Researcher: The target is PTS glucitol/sorbitol transporter subunit IIA from an unclassified Ligilactobacillus.

Target sequence: MKAVVKEIGSDALQQGDPFLVLFEEDAAPMLRQVAVLQQFIDRTPVTLQAGKQIMIGDQEYTITFIGPVANENLITIGHTVLVFDDVPAEPRHNGIYLTPKRIPRIEPGMTITYGEE

Starting binder: NPPVSRKDLFKLLFLFVAQFETLYLKAGKPISKKARKKFDKKVEYLYDYIVKNNMTKKEAKEKLDEELEKIGKGV

Predicted starting complex, target first:
């Protein structure tokens, strides 16, 4: 699965937030301000799991934990929560936890590849 | 335009739930049991309302976006 970043909400990367929320362009107007809008150019289904990779442009991340509904959210409605932090005792059921803990650079036109390879 | 299909309506409601959860995540607030119960009842109501009124996919999406905006004002 591969998407292109179309729009970045003014509050998508709030100071201190170790996560990005992504939606497709059918997100409600109020959600656009707090999210990254992505448009899929390859919707071939992928099963993400710990050890698989997500590419944000040239920035490589490895999945450390994936919540039980994260694959379905991504495939069905193009929604995900990417968390660039340690996995807590009670992780988000819709989250994809990633290493390294570096917040990515993100710009319109950048690609996001889910399940590199 | 035809009424929204059952499959498309479930996808719209799935998106509605995801957006509800995002509002709380971005506000830095947990969803209380009371807020969750109120939201679940609203989802059931909106499903019935959309079906009973033979809403198109576009009308259903617009209705859900309006309801989400009301919820967001209270978060």
């Amino acid at each position: 699965m591969k998407a292109v970043v179309k729009e970045i909400g003014s509050d998508a990367l709030q100071q201190g937030d170790p996560f990005l929320v992504l939606f497709e362009e059918d997100a409600a107007p109020m959600l656009r301000q707090v999210a990254v809008l992505q448009q899929f150019i390859d919707r071939t289904p992928v099963t993400l799991q710990a050890g698989k990779q997500i590419m944000i442009g040239d920035q490589e991340y490895t999945i450390t934990f994936i919540g039980p509904v994260a694959n379905e959210n991504l495939i069905t409605i193009g929604h995900t929560v990417l968390v660039f932090d340690d996995v807590p005792a009670e992780p988000r059921h819709n989250g994809i936890y990633l290493t390294p803990k570096r917040i990515p650079r993100i710009e319109p036109g950048m690609t996001i590849t889910y399940g590199e390879e | 335009n035809p009424p929204v299909s059952r499959k498309d309506l479930f996808k719209l409601l799935f998106l509605f739930v995801a957006q509800f959860e995002t509002l709380y995540l971005k506000a830095g607030k947990p969803i209380s049991k009371k807020a969750r119960k109120k939201f679940d009842k609203k989802v059931e109501y909106l499903y019935d309302y959309i079906v009973k009124n033979n809403m198109t996919k576009k009308e259903a999406k617009e209705k859900l976006d309006e309801e989400l905006e009301k919820i967001g004002k209270g978060v």

Modeller: Every structure here, and every rise or fall in binding, is a computed estimate rather than a measurement.

Researcher: True or false: L25Y/L68R would boost the binder's affinity for the target.

Modeller: False; predicted affinity drops sharply. In the parent sequence, L25 on the binder's first helix rests against target F19, V81 and R92, while L68 on its third helix touches target L31. The variant has no reliable pose. A larger, more polar ring or a charge may suit these greasy contacts poorly. We keep the parent sequence.

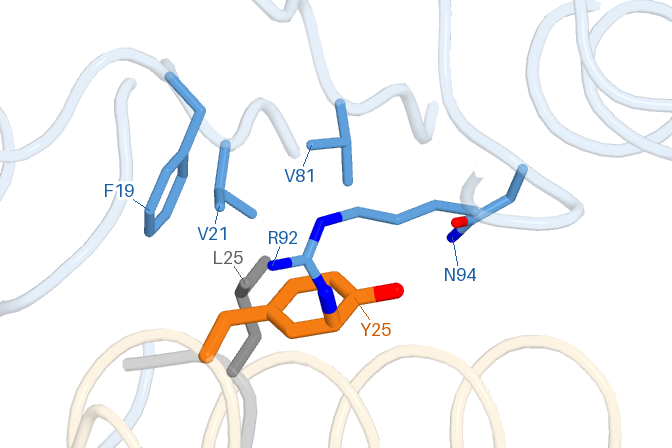
L25Y near target F19, V81 and R92, with the old side chain gray, the new one orange and target residues blue. Throughout, dashed lines are the polar contacts of just the one model drawn; a bond that most other predictions lack is treated as absent in the text.

Researcher: What about L23I/K26H, both in the first helix? Worth it?

Modeller: Probably not; binding is predicted to fall. Binder I23 keeps leucine's contacts with target M30 and L31. Binder K26 reaches the backbone of target loop residues D11 and A12, and the shorter histidine trades those hydrogen bonds for one to the backbone of target V34. Binder L25 also loses target V81. The lost loop bonds may matter most, and neither edit stays.

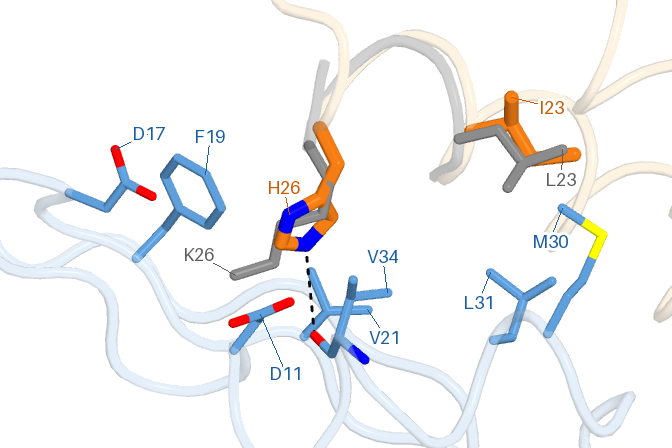
K26H and L23I beside target D11, F19, M30, L31 and V34.

Researcher: Does A18H/Q19I tighten or loosen the modelled complex?

Modeller: It loosens it considerably, so both are dropped. Binder A18 touches only target H79, and histidine adds target F23 and a hydrogen bond to N73. But isoleucine cannot make binder Q19's hydrogen bond to the target's A28 backbone, and binder T22 and L23 both lose target L31. The added bulk may push the helix out of its seat.

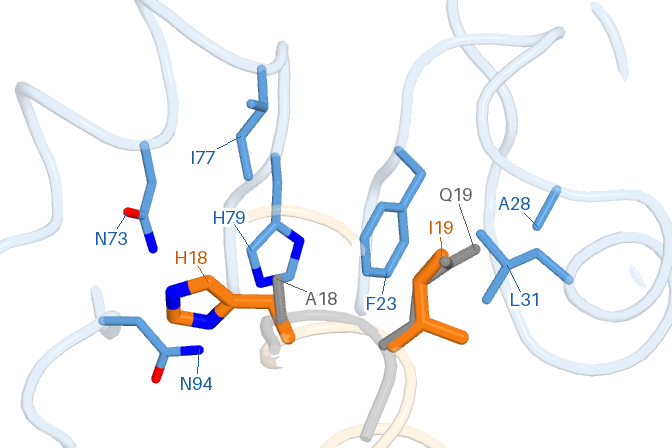
Q19I and A18H among target F23, A28, L31, N73 and H79.

Researcher: Is K61F/E69W, in the third helix, bad news for binding?

Modeller: Yes, predicted binding suffers badly. Binder K61 hydrogen-bonds to the backbone of target D26, whereas phenylalanine can only lean on that residue. Tryptophan turns binder E69's glancing contact with target M30 into real packing, which perhaps cannot repay the loss of a donor and a positive charge beside an acidic loop. The parent sequence stands.

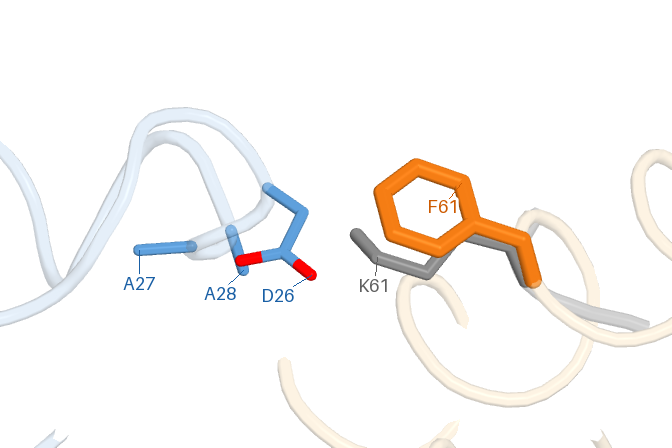
K61F next to target D26, A27 and A28.

Researcher: True or false: K11L/L68I would raise affinity.

Modeller: True, predicted affinity goes up. In the first helix, binder L11 keeps lysine's contact with target T76 and adds I77, a natural partner for leucine. Binder I68 still meets target L31, and neighbouring binder E69 now packs against target M30 and hydrogen-bonds to its backbone. Either edit could be responsible, and both enter the parent sequence.

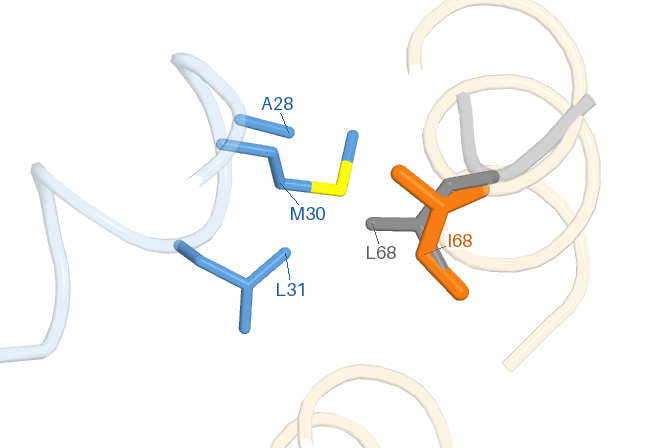
L68I beside target A28, M30 and L31.

Researcher: Would K26E/D65E be worth it?

Modeller: Probably not; a steep fall is predicted, with no dependable pose. In the current parent sequence, binder K26 forms a salt bridge with target D17 as well as its backbone bonds, so glutamate would likely be repelled. The other edit lengthens binder D65, which lies against target A28 from the third helix. Neither is kept.

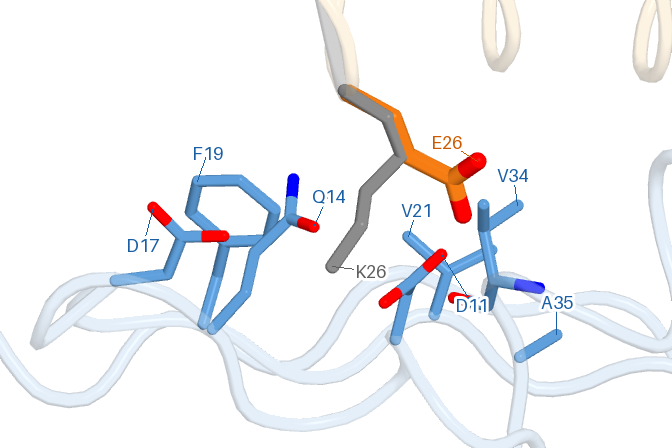
K26E laid onto the earlier design's pose, near target D11, Q14, D17 and F19.

Researcher: In the model, does A18F/T22V tighten or loosen the complex?

Modeller: It loosens it a great deal. Binder F18 spreads beyond target H79 to F23, T80, V81 and N94, while binder L15 shifts from target I77 to H79. Binder V22, also in the first helix, keeps threonine's partners, target V21, F23 and L31. I suspect the large ring displaces the helix despite touching more residues. The pair is discarded.

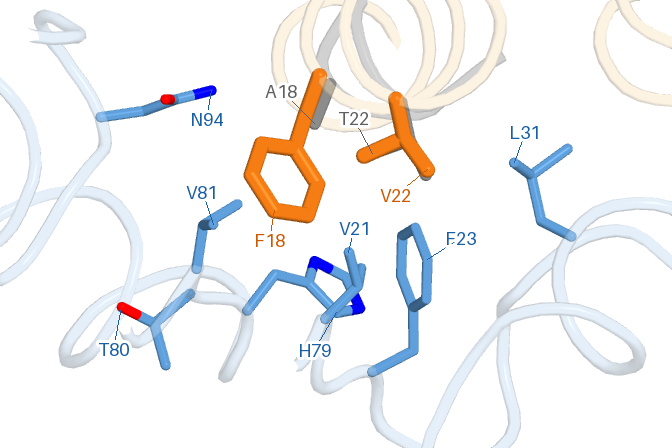
A18F and T22V with target V21, F23, L31, H79 and V81.

Researcher: Is Q19M/K26L bad news?

Modeller: Yes, modelled binding suffers heavily, and the parent sequence stays. Binder M19 packs around target F23 and L31 but lacks the hydrogen bond to A28. Binder L26 retains target F19 and V34 while giving up all of lysine's polar links. Binder I68 also loses target L31, and binder E69 its hydrogen bond. Greasy contact seems a poor substitute for these anchors.

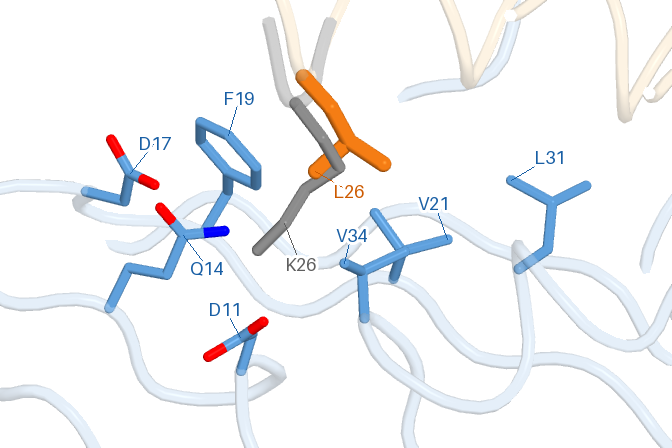
K26L near target D11, D17, F19 and V34.

Researcher: True or false: E21R/K26R would strengthen binding.

Modeller: False; predicted affinity falls far, and the binder adopts another pose. Binder E21, in the first helix, only grazes target R92 and N94, but R21 pairs with target E25. Binder R26 leaves the target's D17 loop for a salt bridge with E72. The arginines may favor competing acidic sites, so keeping the charge at position 26 is no guarantee. Both are set aside.

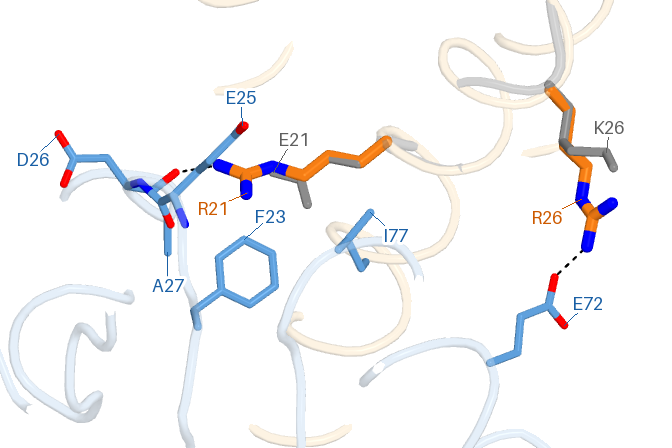
K26R and E21R near target E25, D26, E72 and I77, with the old binder laid onto the new pose.

Researcher: I'm thinking about A18L/K26L. Worth it?

Modeller: Probably not; the predicted loss is large. Binder L26 again lacks the polar links to target D11, A12 and D17. Binder L18 gains target N73 and I77, but binder F14 loses target E72 and N73, which hints at crowding, and binder E69 loses its hydrogen bond. We stay with the parent sequence.

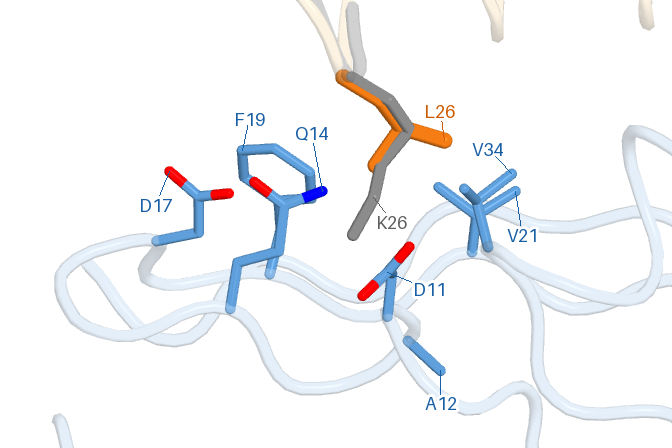
K26L facing target D11, A12, D17, F19 and V34.

Researcher: Does E21G/I68L tighten or loosen the computed complex?

Modeller: It loosens it markedly, so neither stays. Binder position 21 makes little contact either way, though glycine tends to destabilize a helix. Restoring leucine at binder position 68 keeps target L31, but binder E69's bond to the target's M30 backbone disappears. That fits isoleucine helping to position E69, although the glycine could explain much of the loss.

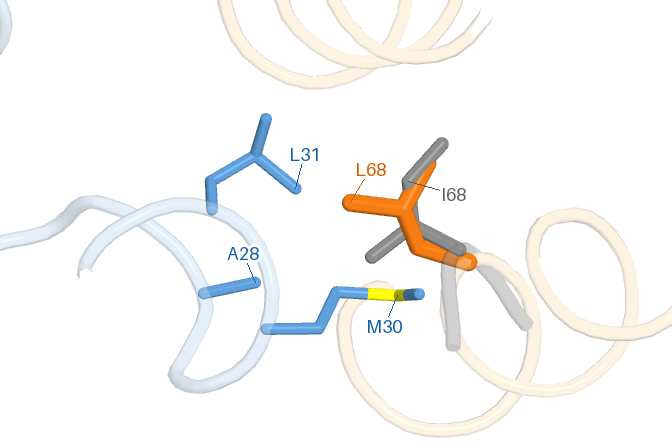
I68L alongside target A28, M30 and L31.

Researcher: Is E21R/K61E bad news for binding?

Modeller: Yes, predicted binding is much weaker. The pose changes, with binder R21 again pairing with target E25. Binder E61 has no lasting target contact, where lysine held target D26. Both variants with R21 move the binder, suggesting that this arginine draws it away, and an acid facing D26 probably adds to the trouble. The parent sequence is unchanged.

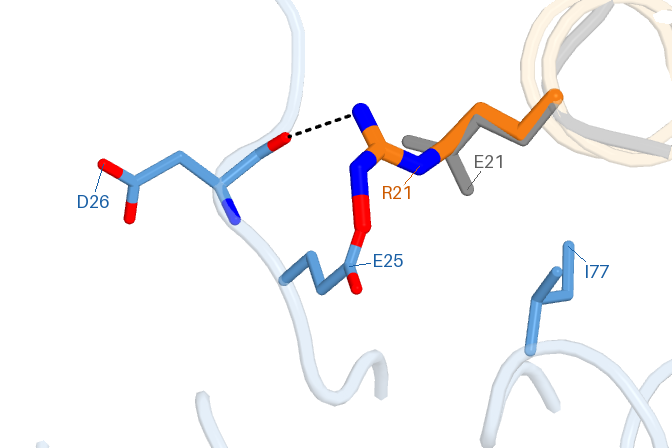
E21R near target E25, D26 and I77, with the old binder laid onto the new pose.

Researcher: True or false: K26N/K61L would improve affinity.

Modeller: False; predicted affinity drops steeply, and no convincing pose emerges. Both binder lysines normally donate hydrogen bonds to acidic target loops. Asparagine is uncharged and probably too short to reach target D11, A12 and D17, while leucine has no donor for target D26. We retain the lysines.

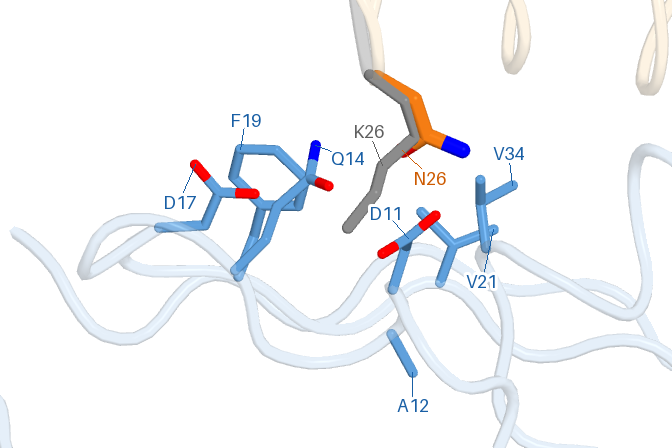
K26N laid onto the earlier design's pose, near target D11, A12, D17 and F19.

Researcher: How about F14R/T22V? Worth it?

Modeller: Probably, yes. A gain in binding is predicted. Binder F14, in the first helix, merely packs against target E72, N73 and I77. Arginine still lies along E72 and I77, and adds a salt bridge to E72 and a hydrogen bond to N73. Binder V22 matches threonine's shape while offering a fully nonpolar surface to target V21, F23 and L31, and binder E69 gains target P29. Both edits join the parent sequence, with the credit undivided. Valine's presence here also strengthens the suspicion against A18F earlier.

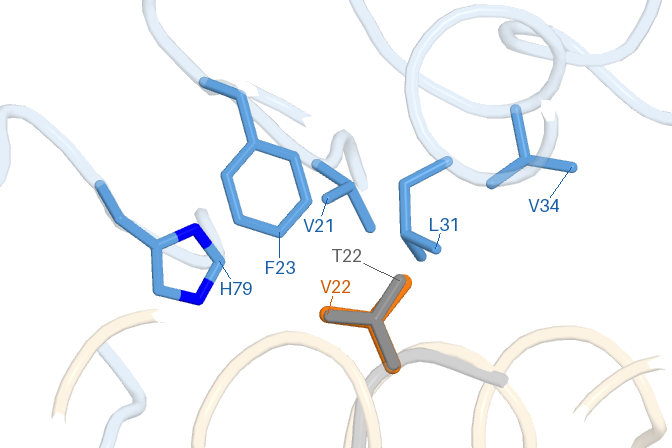
T22V among target V21, F23, L31, V34 and H79.

Researcher: In the model, does L15T/A18R tighten or loosen the complex?

Modeller: It loosens it greatly. Binder L15 spans target F23, D26 and I77 from the first helix, while the smaller threonine just brushes I77. Binder R18 reaches target N73 and N94, and binder R14 swaps its hydrogen bond from target N73 to T76. Lost hydrophobic packing and crowding at position 18 may both contribute. Neither edit carries forward.

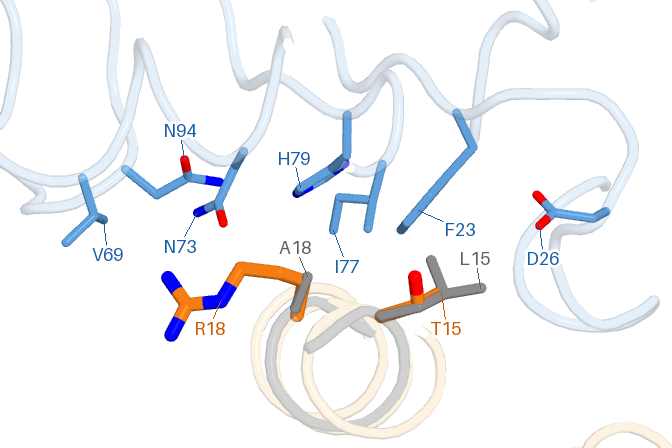
A18R and L15T near target F23, D26, N73, I77 and H79.

Researcher: Is R14Y/Q19Y bad news?

Modeller: Yes, predicted binding suffers. The binder's tyrosines preserve the hydrogen bonds to target N73 and the A28 backbone, but Y14 cannot form the salt bridge with target E72. Binder L11 also loses target T76, and binder L15 loses target D26. The missing charge or the bulkier rings could be the cause, and we keep the parent sequence.

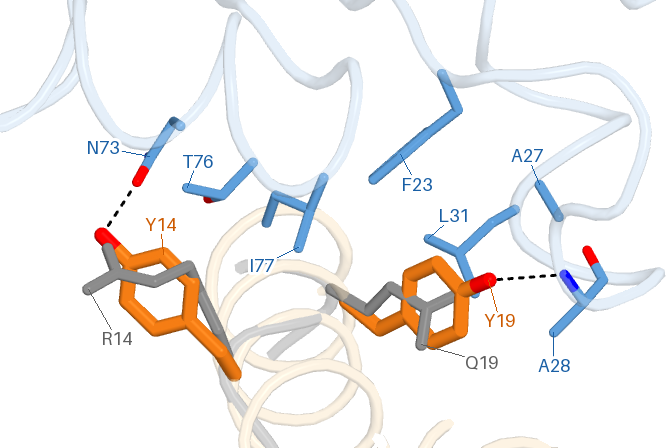
R14Y and Q19Y with target F23, A28, L31, N73 and I77.

Researcher: True or false: L25F/D65Y would boost affinity.

Modeller: False; predicted affinity goes down a long way. Binder F25 adds target V21 to leucine's contacts. Binder Y65 covers target D26 through P29 and bonds to the D26 backbone, while binder K61 loses that residue entirely and binder E69 loses target P29. Tyrosine appears to displace the lysine, though the ring at position 25 may also fit poorly. Both are dropped.

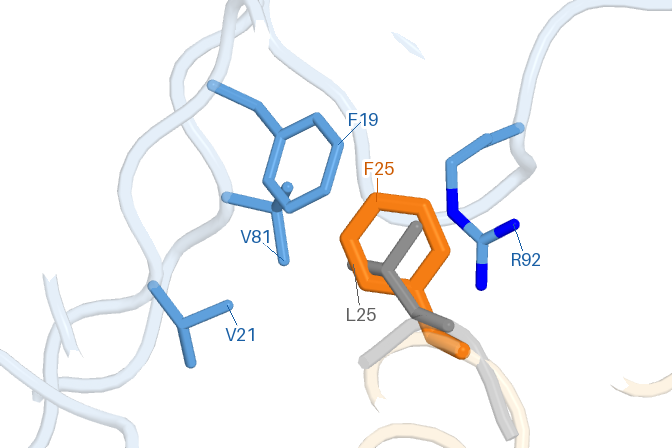
L25F against target F19, V21, V81 and R92.

Researcher: Which design comes out best overall?

Modeller: The one carrying K11L/F14R/T22V/L68I. It has a confidently modelled interface and is predicted to bind far better than the starting binder.

Its sequence is: NPPVSRKDLFLLLRLFVAQFEVLYLKAGKPISKKARKKFDKKVEYLYDYIVKNNMTKKEAKEKLDEEIEKIGKGV

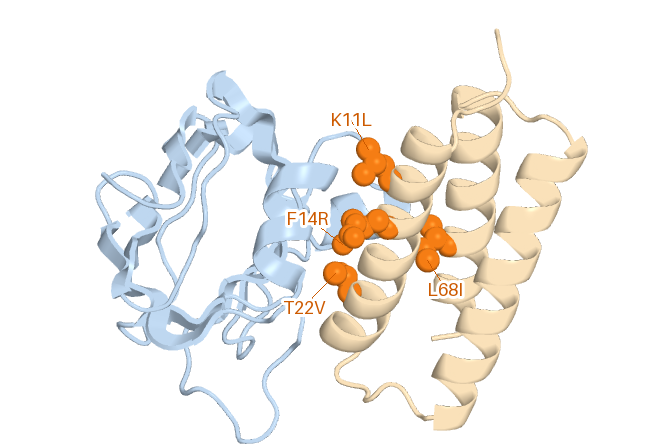
The whole final complex, with the target pale blue, the binder pale orange and side chains that differ from the start as orange spheres.

Researcher: What does this target want from a binder?

Modeller: Since the edits come in pairs, each preference is an inference. The predictions favor aliphatic side chains along the binder's first helix: L11 and L15 against target I77, V22 against target V21, F23 and L31, L23 against target M30 and L31, and L25 against target F19 and V81. From the third helix, binder I68 also meets target L31.

Around that core they favor long polar side chains. Binder R14 pairs with target E72 and N73, and binder K26 with target D17 and the D11 and A12 backbone. Binder Q19, K61 and E69 hydrogen-bond to the target backbone at A28, D26 and M30, respectively.

On the binder, they favor keeping alanine at 18 and disfavor replacing either anchoring lysine, shrinking L15, putting arginine or glycine at 21, or adding rings at 25 and 65. Extra contacts from a bigger side chain repeatedly accompany weaker predicted binding when they come at the cost of existing ones.